# Mutating a nanobody against an Up-regulated in Daf-2 domain-containing protein

The target was a bacterial Up-regulated in Daf-2 domain-containing protein.

Target sequence: MTDHTGHVKVENKWGTPIASIFLRHRRGNEESKEESTTFINIPNNEKTENMDFTYTTGAASPFDYWWIKFVTSAGVTFTCKDNFYCSVDSDDNGYVTIKLNGDDEQMYVNFSHSSGCKCSLKKE

Starting nanobody, numbered sequentially along the chain: QVQLVESGGGLVQAGGSLRLSCAASGSISNINGMGWYRQAPGKQRELVAAIDSDGDTAYADSVKGRFTISRDNAKNTVYLQMNSLKPGDTAVYYCNLRGRDYYQDSDYWGQGTQVTVSS

Modelled complex:
């Protein structure tokens, strides 16, 4: 197994400004292997800065778990399920974009090479 | 839906050999890897061996040099060649497949096959 440094950013495609975004990553869904940050005041159609994270590739490597909670400028909170995983592959360059898509209310996790994943965003 | 069918378990004398097979079928869009886990009575399930889509392997320390994992991509089948078997290898062996659909990564498990090594 091989550890890598990854870089993840969030793209606001929600259709409105977002007041805050809490982003969390875990390896193997373990609290001891978690990175998190809060981004604030993200205009529609803009991207955040990167949060650095560690991911592991190779046979039997732990999954990458993603969790997000964000509040729109109107004060509405959206979140995804807690046990969502979508792993970075060894062929990827480690740059990840999470798109918050307002048209279908989905979170998309996109990688440079491997297939991405998507997860529903629900009003809280 | 993914189905995993295991075979090749049984009773064997210490020092003997067995070859486990696991065939995957069903709706498999991407396979990240396949592998073998085992569980003895009263113990937690543990990794035995795994192989990913690039052919990289991982082995538990207790089986290194004795067990070999291999795959046949054309058949979506993974094999575990178990040599120099010891009574401590007695367990139910489970096939595992790690896949991805567009929604998320997933783990799939077989029904398990019993391996019993007599002294």
């Amino acid at each position: 197994m091989t550890d890598h440094t990854g870089h993840v950013k969030v793209e606001n495609k929600w259709g409105t400004p977002i007041a805050s975004i809490f982003l969390r990553h875990r390896r193997g869904n373990e609290e001891s292997k978690e990175e998190s940050t809060t981004f604030i005041n993200i205009p529609n159609n803009e991207k955040t800065e990167n949060m650095d994270f560690t991911y592991t590739t190779g046979a039997a490597s732990p999954f990458d778990y993603w969790w997000i909670k964000f509040v729109t400028s109107a004060g509405v909170t959206f979140t995804c399920k807690d046990n969502f995983y979508c792993s970075v592959d060894s062929d990827d360059n480690g740059y990840v974009t999470i798109k918050l898509n307002g048209d279908d209310e989905q979170m998309y996790v996109n990688f440079s090479h491997s297939s991405g994943c998507k997860c529903s965003l629900k009003k809280e | 839906q993914v189905q995993l069918v295991e075979s090749g378990g049984g009773l064997v004398q210490a020092g003997g050999s067995l070859r486990l097979s696991c065939a995957a079928s069903g709706s498999i869009s991407n396979i990240n890897g396949m592998g073998w886990y085992r569980q003895a009575p009263g113990k937690q399930r543990e990794l035995v061996a795994a192989i990913d889509s690039d052919g990289d392997t991982a082995y538990a320390d207790s089986v290194k040099g004795r067990f070999t994992i291999s795959r046949d991509n054309a058949k979506n089948t993974v094999y575990l060649q178990m040599n120099s078997l010891k009574p401590g290898d007695t367990a139910v062996y489970y096939c595992n497949l790690r896949g991805r659909d567009y929604y998320q990564d997933s783990d799939y498990w077989g029904q398990g096959t019993q391996v019993t090594v007599s002294s």

Every structure and change in binding described here was predicted by computer, and none was measured in the lab.

1. We begin with D56->G in the nanobody's CDR2 loop, which was predicted to diminish binding. Neither this variant nor the starting design settled convincingly on the target, so contacts could not explain the difference.

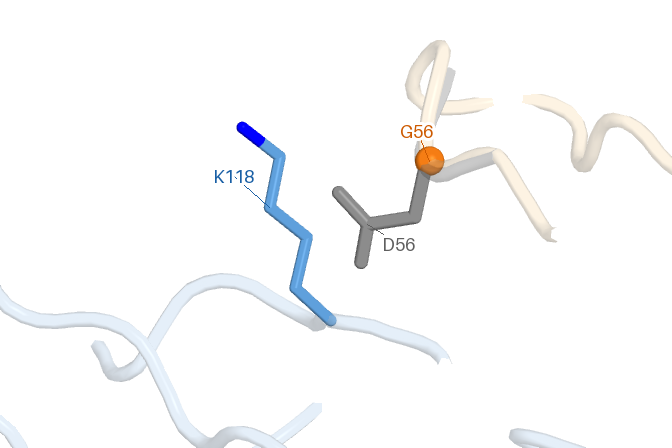
D56->G near target K118, with the old binder laid onto the new pose, the old side chain in gray, the new residue in orange and the target in blue. These views use one predicted model apiece and draw its polar contacts as dashes; a bond that most other predictions lack is treated as absent in the text.

2. Next came R98->N in CDR3, and predicted binding again diminished relative to the start. A long, positive side chain became a short, neutral one, but there was still no reliable pose to interpret.

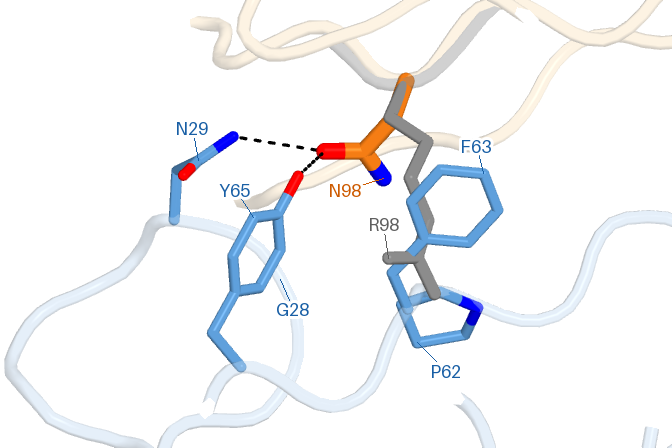
R98->N near target P62, F63 and Y65, with the old binder laid onto the new pose.

3. R98->G removed that side chain altogether and was also predicted to diminish binding. The nanobody's placement remained uncertain.

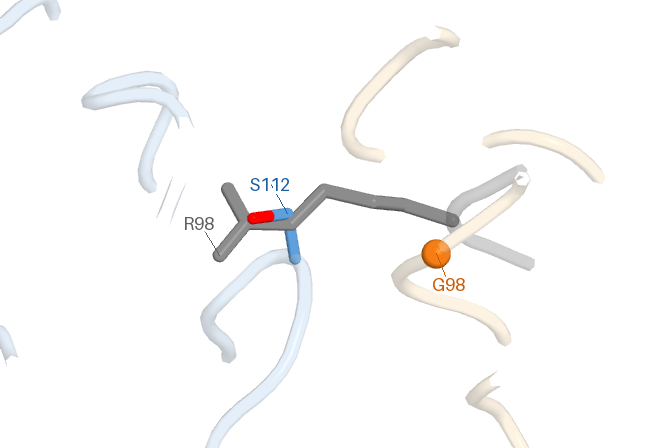
R98->G near target S112, with the old binder laid onto the new pose.

4. With R98->P, which constrained the backbone, predicted binding diminished once more, again without a trustworthy pose. All three replacements had fared worse than arginine, suggesting that it offered something useful. The starting design remained the current lead.

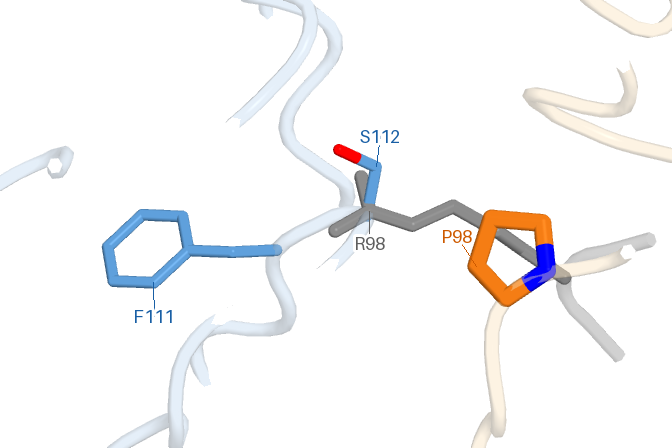
R98->P near target F111 and S112, with the old binder laid onto the new pose.

5. The next variant combined N32->K in CDR1 with D52->R in CDR2, and was predicted to boost binding greatly. Now there was a credible pose, in which both new side chains formed salt bridges with target D89. Binder R52 also rested against target G58 and A59 and hydrogen-bonded to S90. Positive charge plausibly suited this acidic spot better than the old aspartate had, although the gain could not be assigned to either mutation alone. Both were carried forward in the current lead.

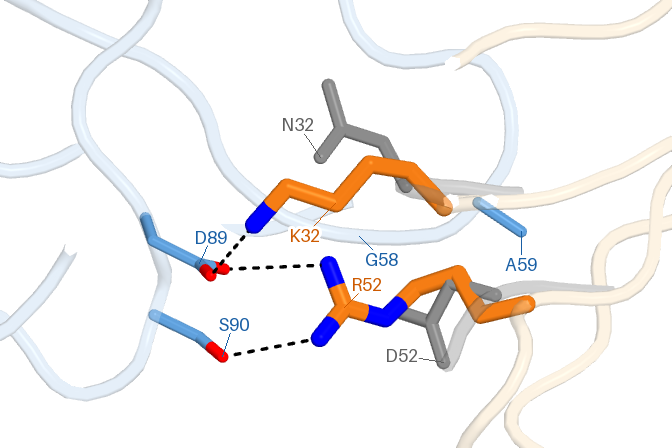
N32->K and D52->R with target G58, A59, D89 and S90.

6. R52->Y was predicted to diminish binding sharply. Where arginine had engaged target G58, A59, D89 and S90, the tyrosine variant had no dependable pose. At this stage, the interface may have had too little support elsewhere to spare those contacts.

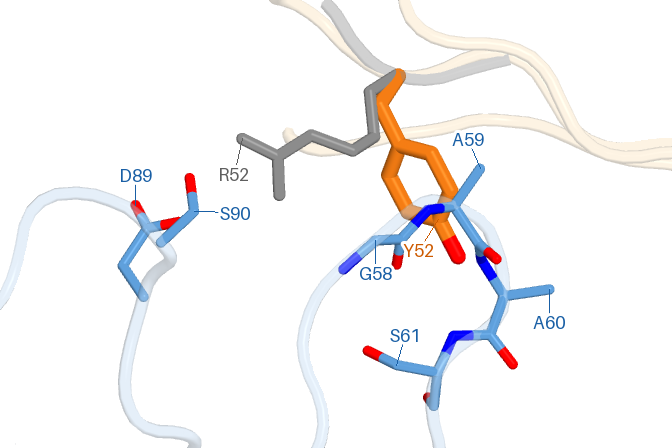
R52->Y laid onto the earlier design's pose, near target G58, A59, D89 and S90.

7. In CDR3, R100->K boosted predicted binding. Arginine had hydrogen-bonded to the target backbone at S87 and S115, while lysine kept only the S115 bond, along with the packing against that residue. Its smaller charged tip may have fitted better, but the contacts alone did not explain the gain. This variant became the current lead.

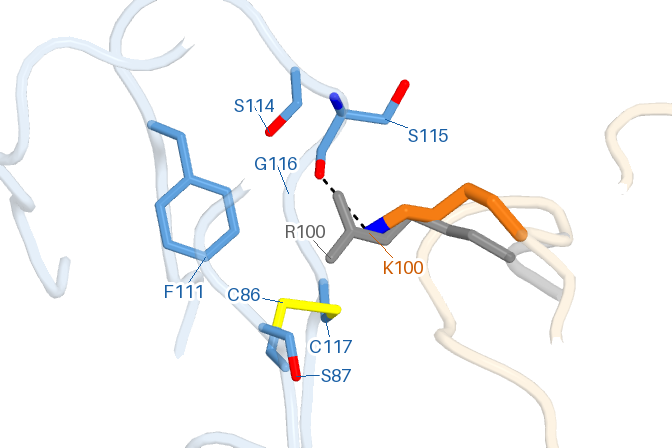
R100->K with target S87, S115 and their neighbours.

8. Further along CDR3, S106->Y was predicted to diminish binding. Serine had only grazed target Y85, and tyrosine only grazed F63. Elsewhere, binder R52 lost its hydrogen bond to target S90, and binder K100 regained its bond to the S87 backbone. Binder Y102 also packed against target K118 and took over the backbone bond to it from binder Y103. The bulky ring seemed to shift the interface while adding little itself, so serine stayed.

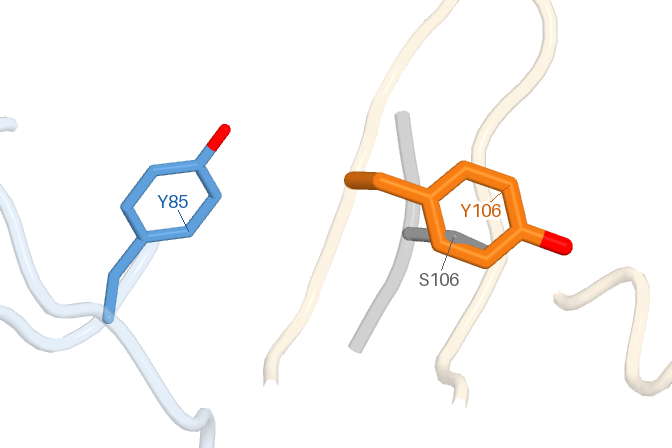
S106->Y beside target Y85.

9. R52->H and Y103->R came together, and predicted binding diminished steeply, leaving no reliable pose. In the current lead, R52 had paired with target D89, while Y103 had lain against target Y108, C117 and K118 and made a backbone-to-backbone hydrogen bond with K118. Either mutation, or both, could have been responsible.

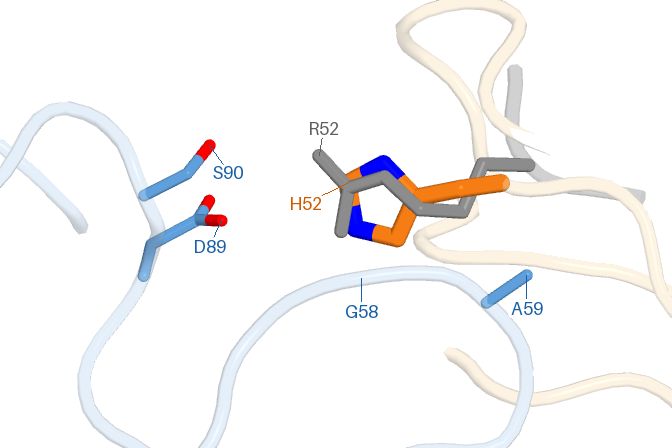
R52->H with target G58, A59, D89 and S90.

10. The charge reversal R52->E was predicted to diminish binding severely. The arginine's salt bridge was gone, and the nanobody could no longer be placed with confidence. Repulsion between glutamate and target D89 was a likely contributor.

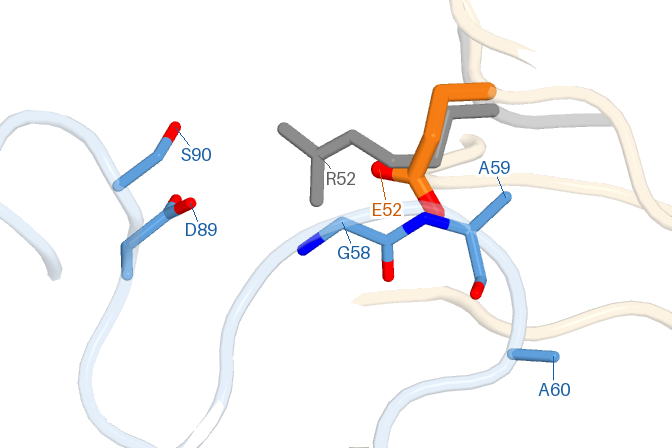
R52->E with target G58, A59, A60, D89 and S90.

11. D105->E lengthened a CDR3 side chain by one carbon and was predicted to boost binding. Aspartate had packed against target Y85 and hydrogen-bonded to the backbone of S87. Glutamate kept both contacts, and added packing against F63 and another hydrogen bond to S87. The extra reach apparently let the same charge engage more of the surface, and E105 joined the current lead.

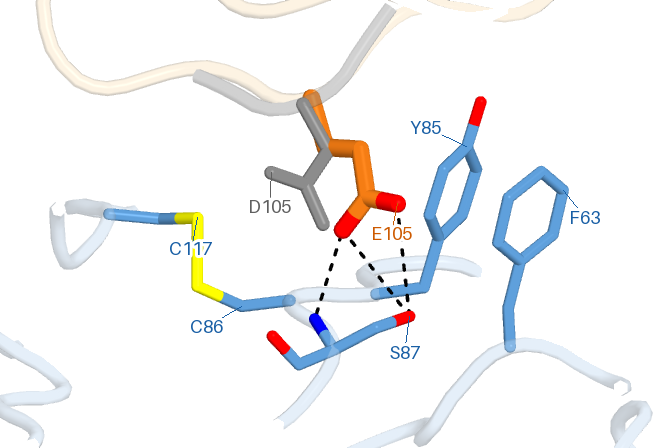
D105->E with target F63, Y85 and S87.

12. Nearby, D107->W diminished predicted binding by a wide margin. Both side chains lay against target F63, but with tryptophan present, binder E105 lost its own contact with that ring. Binder R98 also gave up packing against target A60 and gained a hydrogen bond to S87. The large indole may have crowded its neighbours out of position.

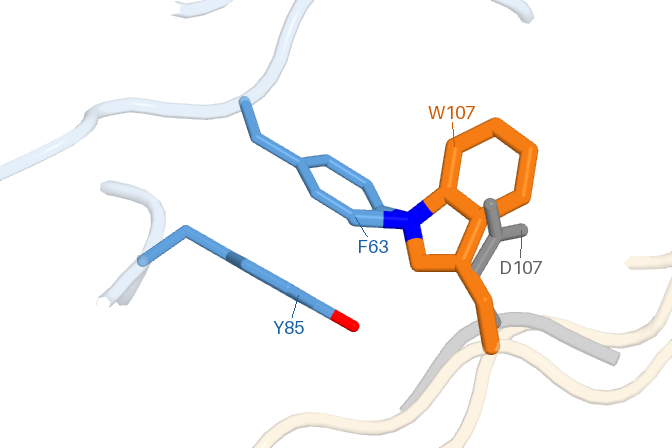
D107->W with target F63 and Y85.

13. Back in CDR2, I51->E left predicted binding about the same. Either residue merely brushed target A59, which may be why the new charge was tolerated. Binder Y103 lost its packing against target C117 at no evident cost, and the current lead kept isoleucine.

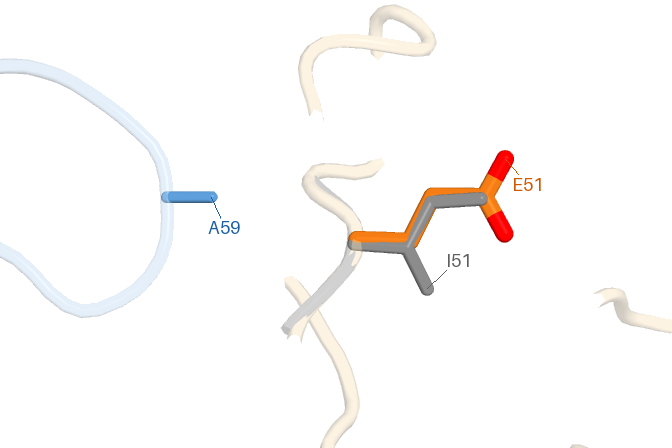
I51->E beside target A59.

14. Pairing K32->G with S106->N was predicted to diminish binding greatly. Glycine lost the salt bridge to target D89 and made no lasting contact in its place. Asparagine, like serine, hardly reached target Y85, and binder K100 regained its bond to the target's S87 backbone. The missing salt bridge seemed the likelier cause, though neither mutation was tried alone.

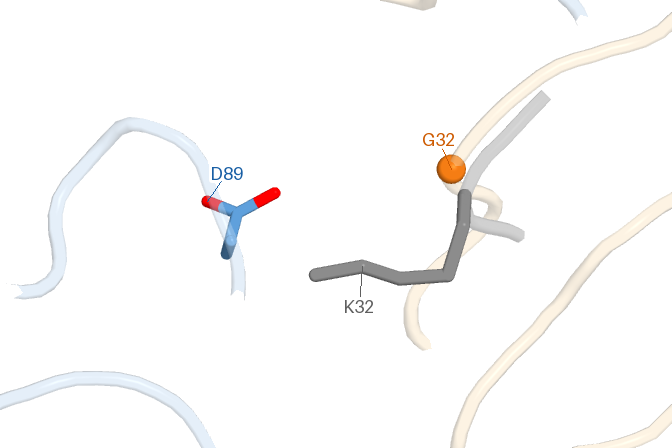
K32->G beside target D89.

15. T57->S removed a methyl group in CDR2 and made no appreciable difference to predicted binding. Both residues only skimmed target A59, so the methyl probably contributed little. The current lead was unchanged.

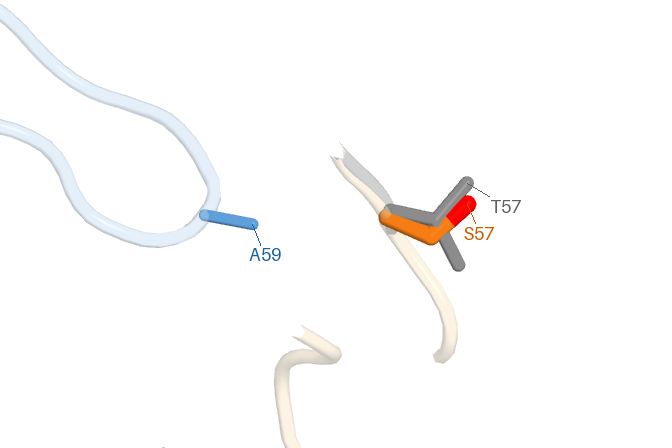
T57->S beside target A59.

16. With D107->T, predicted binding held steady. Packing against target F63 gave way to a hydrogen bond with Y85. Taken with the tryptophan variant, this suggested that modest size mattered more here than negative charge. Aspartate was retained.

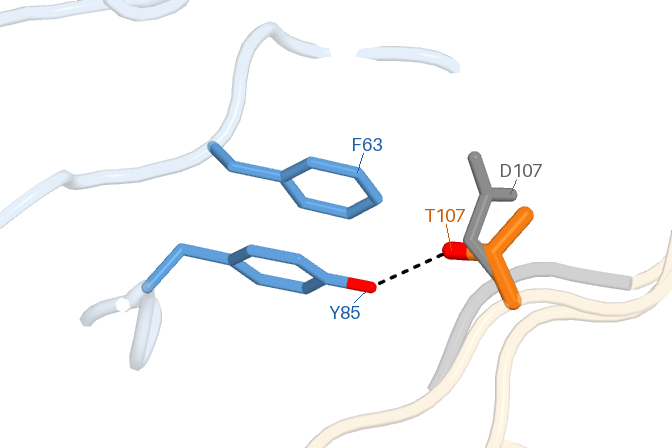
D107->T with target F63 and Y85.

17. R52->W was predicted to leave binding essentially unchanged. Tryptophan gave up the bonds to target D89 and S90 but lay across G58, A59 and A60. Meanwhile, binder D56 gained packing against target A59, and binder K100 bonded to the S87 backbone. Broader packing may have offset the lost polar contacts, so this salt bridge was evidently replaceable. Tyrosine had fared much worse, but it was tried before K100 and E105 were in place, so either the ring or the background could have made the difference. The current lead kept arginine.

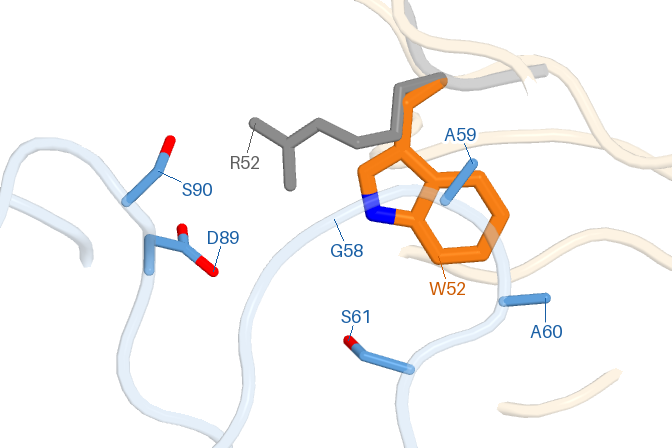
R52->W with target G58, A59, A60, D89 and S90.

18. A50->I and A58->G, both in CDR2, together diminished predicted binding heavily, and no convincing pose remained. Binder A50 had nestled against target A59 and A60, and binder A58 against target A59. Isoleucine may have been too bulky, and glycine may have removed useful packing or loosened the backbone, but their effects could not be separated.

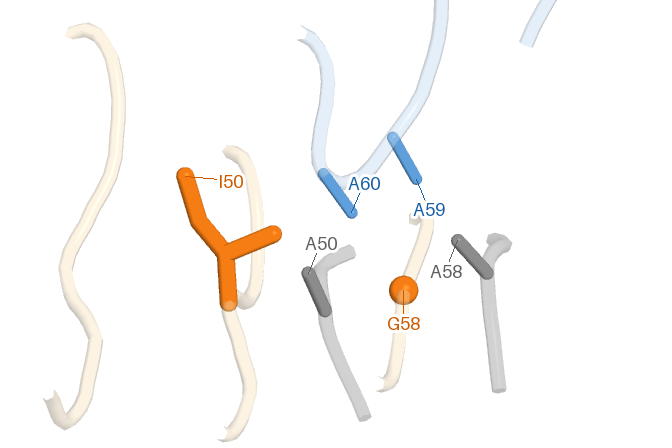
A50->I and A58->G with target A59 and A60.

The best design overall was therefore variant 11, carrying N32->K, D52->R, R100->K and D105->E. Together these were predicted to boost binding greatly over the start, with a confidently modelled interface.

Final sequence: QVQLVESGGGLVQAGGSLRLSCAASGSISNIKGMGWYRQAPGKQRELVAAIRSDGDTAYADSVKGRFTISRDNAKNTVYLQMNSLKPGDTAVYYCNLRGKDYYQESDYWGQGTQVTVSS

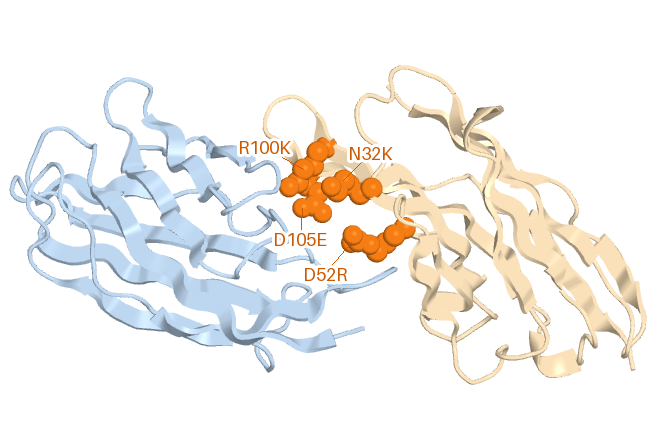
The whole final complex, with the target in pale blue, the binder in pale orange and the side chains that differ from the start as orange spheres.

So what did this target want from a binder? At target D89, the predictions favored long, positive side chains at binder positions 32 and 52, although tryptophan served about equally at 52 in the final background. Against the target's G58 to A60 loop, they favored close packing, supplied by the binder's L47 and its small A50 and A58. Binder D56 hydrogen-bonded to the target backbone at A59, and binder R98 did so at S61 while resting against A60 and F63.

Elsewhere in CDR3, the predictions favored lysine at 100 against target S115, and glutamate at 105 to reach target F63, Y85 and S87. The binder's aromatic Y103 lay against target C117 and K118, and a compact residue suited position 107. They argued against negative charge at 52, bulky rings at 106 or 107, and the paired changes that removed K32, Y103 or the two alanines. They also favored keeping D56 and R98, though those positions were tested only before a reliable pose emerged.